Scientist: The target is a GP-PDE domain-containing protein from an unclassified Candidatus Omnitrophota bacterium, possibly just one domain of it: MVELDVQVTLDGRLVIFHDKRLERTTDGRGVLTHTRYADAARLDAGGWFHPRFSGERILLVSQALRRIPPRMGVNLELKRTAAPRPLIRRLLRLLRHVPKQRRILLSSFDPGLIRLAASSRRPRALICRAQPDRSLRQAIRLGCAAWHPFHTLVTPRRVAAAHAAGLRVHAWTVDEVRAARRLTRMGVDGIFTNDPARLARISR

The starting binder is this nanobody, numbered sequentially along its chain: QVQLVESGGGLVQVGGSLRLSCVVSGSVDWFYYIGWYRQAPGKRREMVADIDSFGTILYAGSVKGRFTISRDNAKKTSYLQMNNVKPEDTGVYYCRLYADKHYWGQGTQVTVSS

Colleague: Every structure and every change in binding here comes from prediction, not measurement.

Scientist: The binder's F54, in CDR2, rests against target Q101 and R103. Would F54Y leave binding unaffected?

Colleague: No, predicted binding rises, and this variant becomes the incumbent. Tyrosine still lies against R103 and adds hydrogen bonds to the backbone of both residues. Its hydroxyl probably explains the gain, which comes despite binder D29 losing a salt bridge to target K100.

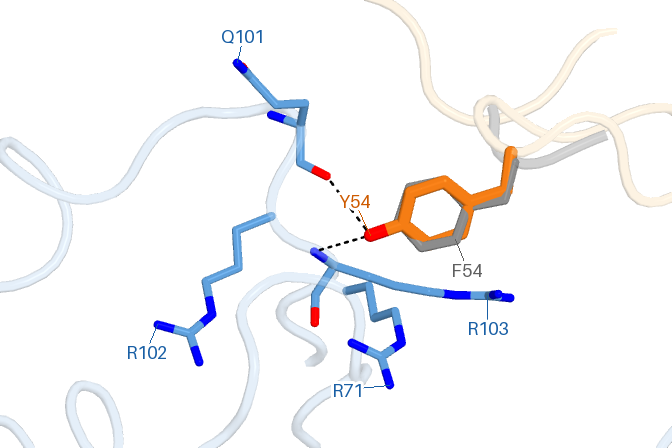
F54Y beside target Q101, R102 and R103, with the old side chain gray, the new one orange and the target's residues blue. Only one of the repeated predictions is pictured each time, with dashes for its possible hydrogen bonds; the text goes by what most predictions agree on, which may be fewer bonds.

Scientist: In CDR1, Y32 hydrogen-bonds to the backbone of target R121 and contacts P123, while Y33 lies against target R168. True or false: Y32K+Y33S strengthens binding.

Colleague: False; predicted binding weakens, and no reliable pose emerges. Losing both rings may cost packing, and lysine brings positive charge to an arginine-rich surface, but the effects can't be separated.

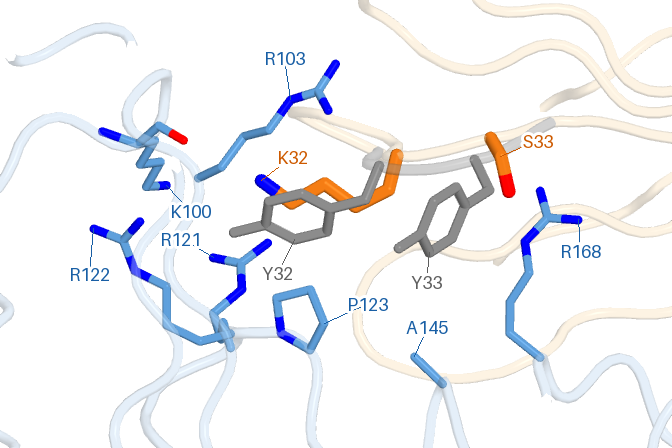
Y32K+Y33S near target R121, P123 and R168.

Scientist: In CDR3, R96 hydrogen-bonds to the backbone of target G166. H102 does so at target C144 and touches G166 and L167. If we introduced Y32W+R96L+H102R, also replacing the tyrosine beside target R121, should we expect improvement?

Colleague: No, expect a steep decline, with the binder's placement uncertain. Leucine cannot make R96's side-chain hydrogen bond, and the other replacements add bulk, so any could be responsible.

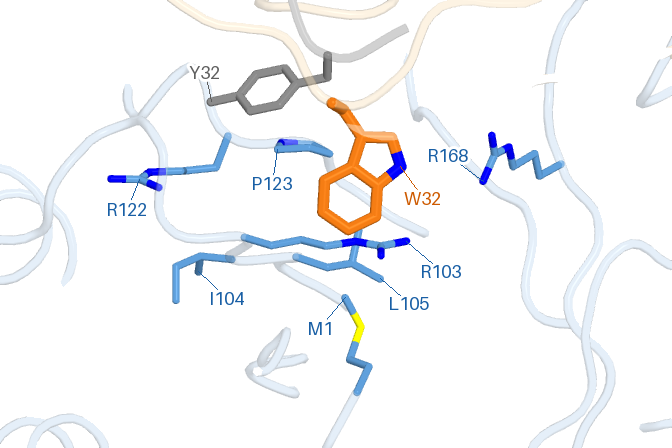
Y32W with target R103, R122, P123 and R168.

Scientist: Would Y32D alone, at that same contact with target R121 and P123, leave binding unaffected?

Colleague: No, predicted binding drops sharply, and there is no dependable pose. An acid might seem suited to nearby arginines, but aspartate probably cannot match tyrosine's reach to the backbone or its packing on proline.

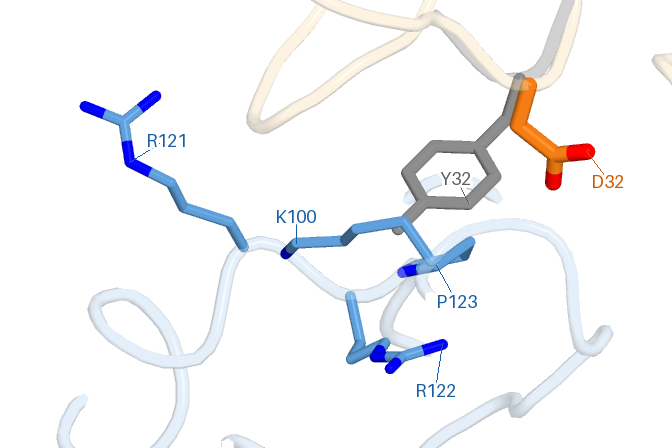
Y32D near target R121, R122 and P123.

Scientist: D100 in CDR3 leans on target R121, and its backbone hydrogen-bonds to target R124. True or false: D100G strengthens binding.

Colleague: True, predicted binding improves greatly, giving a new incumbent. G100 keeps the R124 bond and adds a backbone-to-backbone bond with R121. Glycine's flexibility and lack of a side chain may let the loop settle closer. In the binder's CDR1, D29 regains its salt bridge and W30 bonds to the backbone of target K100, though Y32 loses its hydrogen bond.

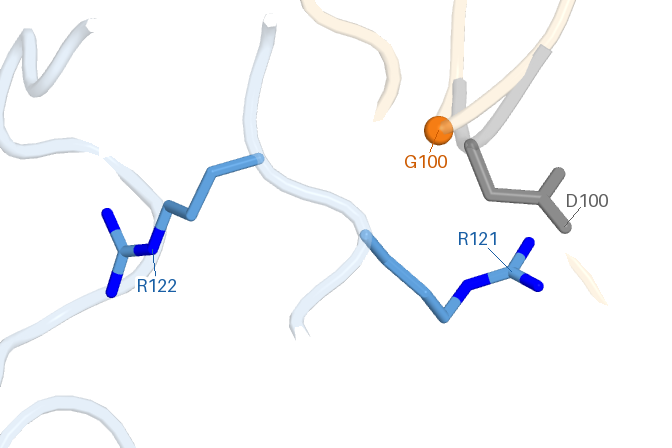
D100G beside target R121 and R122.

Scientist: L58 in CDR2 sits against target R168 and D189. If we introduced L58N, should the binder improve?

Colleague: No, expect a decline. Asparagine only grazes R168, while the binder's D29 salt bridge and G100's bond to target R121 disappear. Even beside charged residues, a nonpolar side chain may be useful for packing along their hydrocarbon portions.

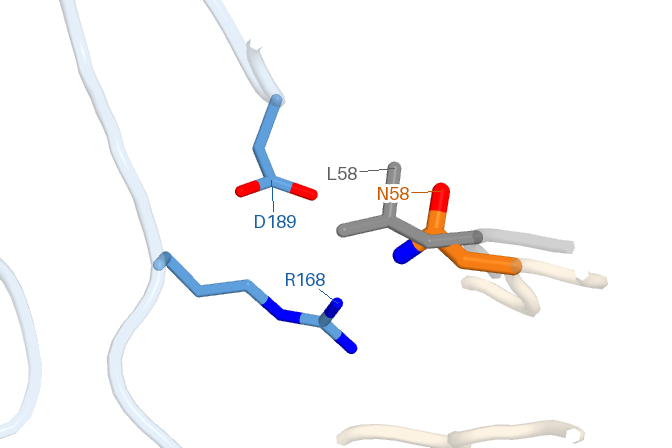
L58N beside target R168 and D189.

Scientist: Would D29F+L58P, replacing the binder's salt bridge to target K100 and that same leucine, leave binding unaffected?

Colleague: No, modelled binding falls a long way, and the pose is unresolved. Phenylalanine cannot pair with lysine's charge, and proline may distort the binder's strand. Either could contribute.

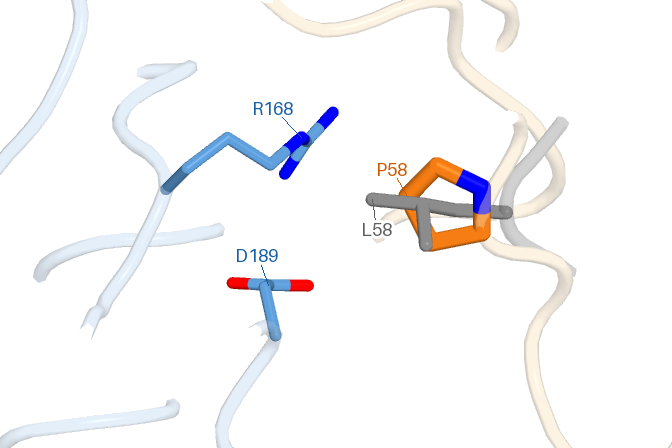
L58P near target R168 and D189.

Scientist: Binder Y33 now contacts target P123, A145 and R168. Y98 in CDR3 lies on target P123, C144 and A145 and bonds to the G143 backbone, while H102 bonds to the C144 backbone. True or false: Y33W+Y98F+H102S strengthens binding.

Colleague: False; predicted binding is much weaker, without a trustworthy pose. Removing Y98's hydroxyl and shortening H102 plausibly undoes their backbone bonds, though the bulkier tryptophan could also interfere.

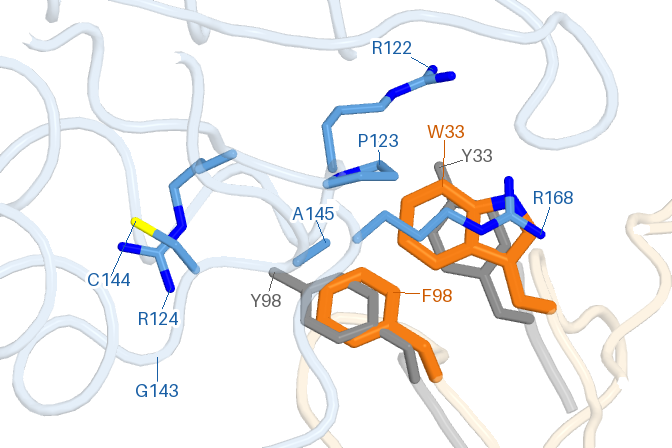
Y98F and Y33W around target P123, G143, C144, A145 and R168.

Scientist: W30 in CDR1 covers target K100 and Q101 and bonds to the K100 backbone. Should we expect improvement from W30F?

Colleague: No, expect no meaningful change, so the incumbent stays. Phenylalanine covers the same residues without the hydrogen bond, suggesting that packing is what counts here.

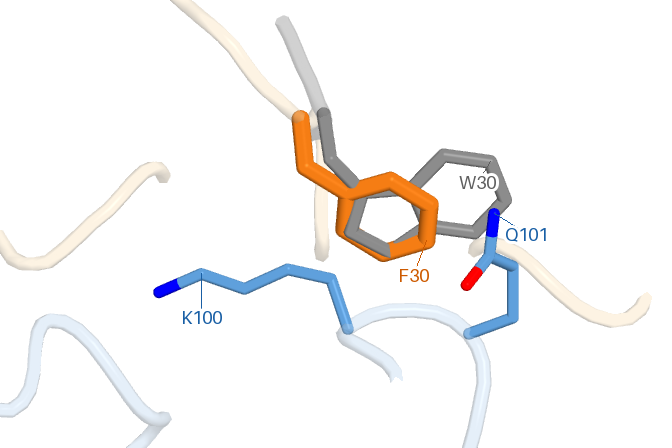
W30F against target K100 and Q101.

Scientist: Would W30N, at that same contact with target K100 and Q101, leave binding unaffected?

Colleague: No, predicted binding drops. Asparagine hardly reaches K100, and binder G100 loses its bond to target R121. Taken with the phenylalanine result, this suggests the position needs a broad nonpolar face.

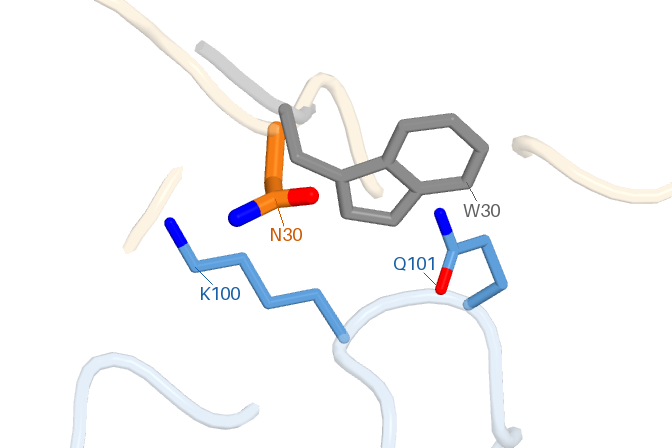
W30N beside target K100 and Q101.

Scientist: A99 in CDR3 hydrogen-bonds through its backbone to target R121. True or false: W30F+A99D, which also revisits the ring on target K100 and Q101, strengthens binding.

Colleague: True, predicted binding improves, and both replacements enter the incumbent. F30 keeps the packing, and D99 forms a salt bridge with R121. Since W30F alone is neutral, that bridge is the likely cause. Binder Y32 also regains its hydrogen bond, although D29's bridge lapses and binder K101 approaches the like-charged R121.

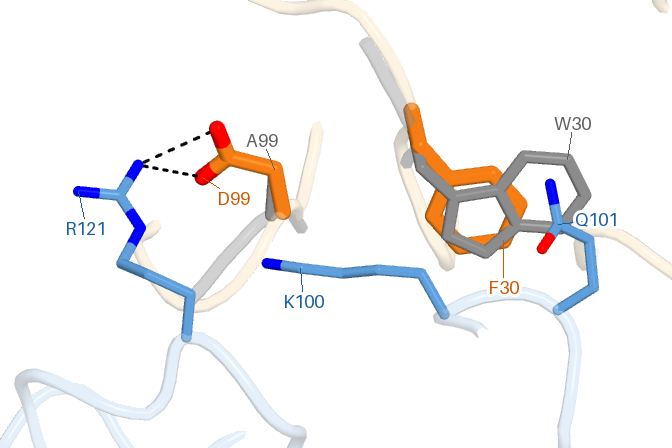
W30F+A99D with target K100, Q101 and R121.

Scientist: Binder Y33 still lies against target R168. If we introduced Y33E, should we expect improvement?

Colleague: No, expect a large decline, with no convincing pose. Glutamate could in principle pair with arginine, but it removes the ring and may put a charge against the nonpolar patch at target P123 and A145.

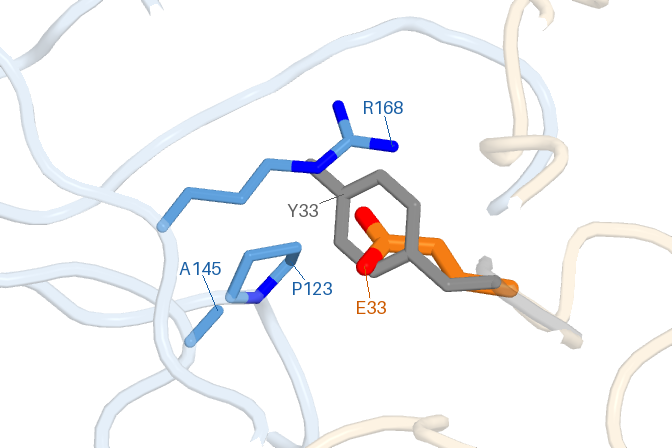
Y33E, laid onto the earlier design's pose, near target P123, A145 and R168.

Scientist: In CDR3, R96 bonds to the backbone of target G166, Y98 to that of G143 and A145, and Y103 bonds to target R121. Would R96K+Y98R+Y103L leave binding unaffected?

Colleague: No, predicted binding drops steeply, and the placement is uncertain. All these hydrogen bonds are at risk, and arginine at 98 adds charge facing a positive surface. No single replacement can be blamed.

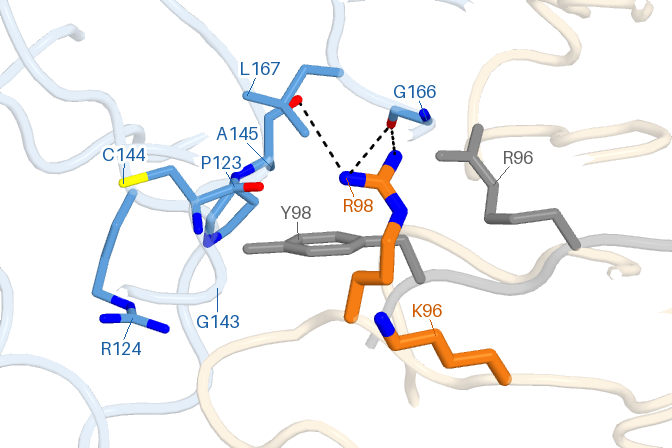
Y98R and R96K near target P123, G143, A145 and G166.

Scientist: F31 in CDR1 has no stable target contact. In CDR2, D52 forms a salt bridge with target R103, which T56 just brushes. True or false: F31I+D52E+T56K strengthens binding.

Colleague: True, predicted binding improves, and this becomes the incumbent. I31 still makes no lasting contact, the longer E52 pairs with target R168 instead, and K56 lies against target R204 despite their like charges. Binder D29's bridge returns and framework R45 packs against target A164, while Y54 loses its bond to target Q101. The new ion pairs may help, but the credit can't be divided.

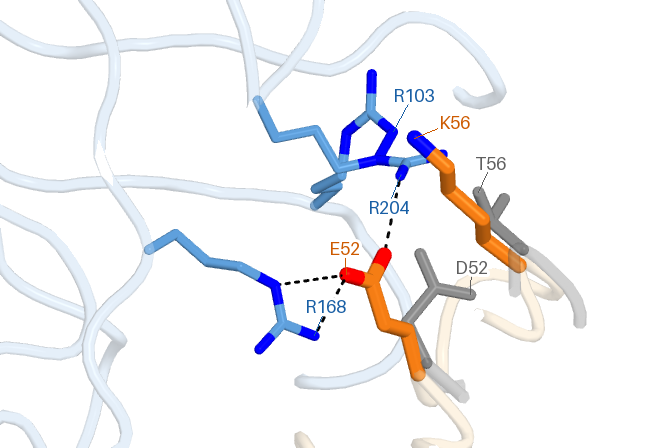
D52E and T56K with target R103, R168 and R204.

Scientist: Binder D29 pairs with target K100, and Y33 now only skims target A145 and R168. Should D29N+Y33F improve the binder?

Colleague: No, expect essentially no change, and the incumbent stands. N29 hydrogen-bonds to K100 and touches target R121, while F33 makes the same light contacts. Apparently neither the charge at 29 nor the hydroxyl at 33 is essential.

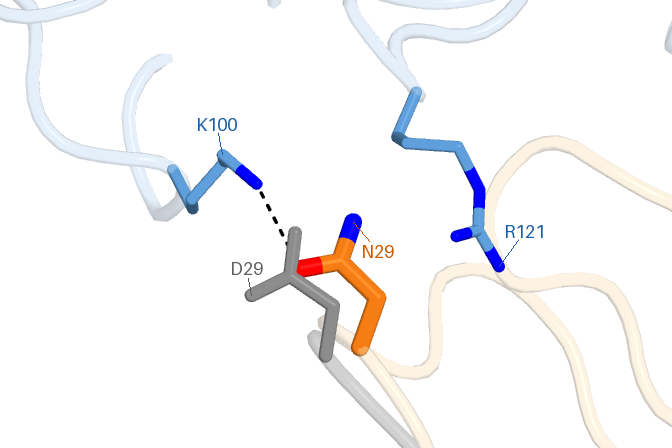
D29N near target K100 and R121.

Scientist: Binder Y32 bonds to the backbone of target R121 and lies on R122 and P123, Y33 skims target A145 and R168, and E52 pairs with R168. Would Y32N+Y33W+E52K leave binding unaffected?

Colleague: No, predicted binding falls sharply. W33 does settle on target P123 and A145, but N32 holds no stable contact and K52 puts a positive charge beside R168. The lost tyrosine and reversed charge probably outweigh the added packing.

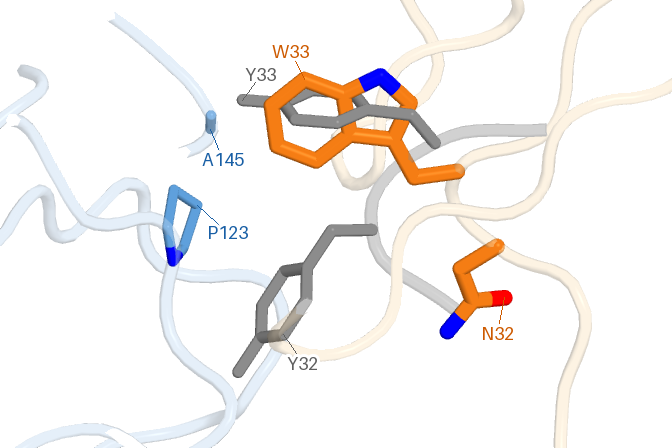
Y32N and Y33W near target P123 and A145, with the old binder laid onto the new pose.

Scientist: Binder Y98 nestles against target P123 and G143 to A145, G100's backbone bonds to target R124, and Y103 grazes target R121. True or false: Y98S+G100R+Y103P strengthens binding.

Colleague: False; predicted binding is far weaker, with no credible pose. Serine removes the ring, arginine may crowd and repel the target's arginines, and proline could reshape CDR3. Their shares are unknown.

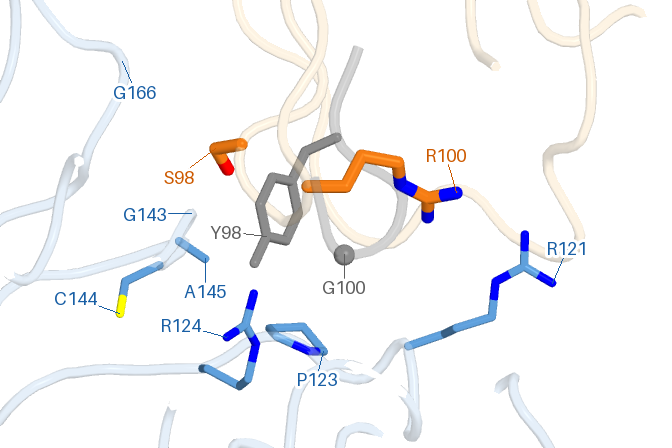
Y98S and G100R near target R121, P123, R124 and A145.

Scientist: Binder Y54 rests on target R103. If we introduced Y54S, should we expect improvement?

Colleague: No, expect about the same binding, so the incumbent remains. Serine makes no lasting contact, while binder Y33 gains packing on target R168. The contacts don't fully explain this tolerance, though tyrosine's earlier advantage may have faded along with its backbone bonds.

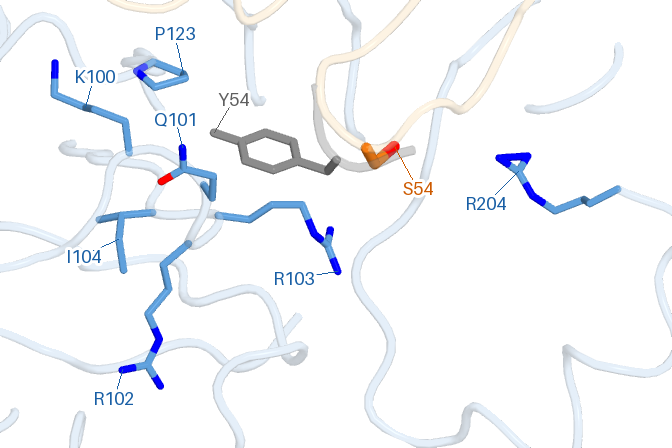
Y54S near target Q101, R103 and R204.

Scientist: Which design comes out best overall?

Colleague: The one carrying W30F+F31I+D52E+F54Y+T56K+A99D+D100G. It is predicted to bind far better than the start, with a confidently modelled interface: QVQLVESGGGLVQVGGSLRLSCVVSGSVDFIYYIGWYRQAPGKRREMVADIESYGKILYAGSVKGRFTISRDNAKKTSYLQMNNVKPEDTGVYYCRLYDGKHYWGQGTQVTVSS

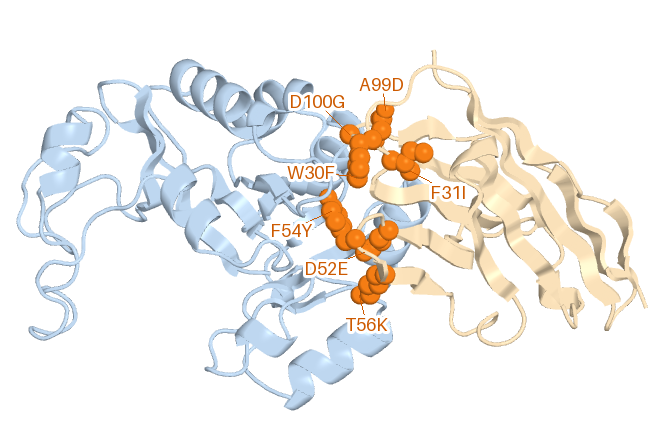
The whole final complex, with the target pale blue, the binder pale orange and side chains that differ from the start as orange spheres.

Scientist: So what does this target want from a binder?

Colleague: The predictions favor rings and backbone hydrogen bonds on its arginine-rich face, with selectively placed acids. On the binder, that means tyrosine at 32 against target R121 to P123, tryptophan or phenylalanine at 30 over target K100 and Q101, and tyrosine or phenylalanine at 33. In CDR3 they favor glycine at 100 and aspartate at 99, facing target R121. Binder R96, Y98 and H102 bond to target backbone at G166 and G143 to A145 and look worth keeping, though they change only in combinations.

Binder D50 and E52 pair with target R168, leucine does better than asparagine at 58, and framework Y37, R44, R45 and W104 meet the target between A160 and G166. Positions 29 and 54 appear more forgiving. The predictions disfavor acids in place of the rings at 32 or 33, a small polar residue at 30 and, less certainly, prolines at 58 or 103 or positive charge at 52, 98 or 100.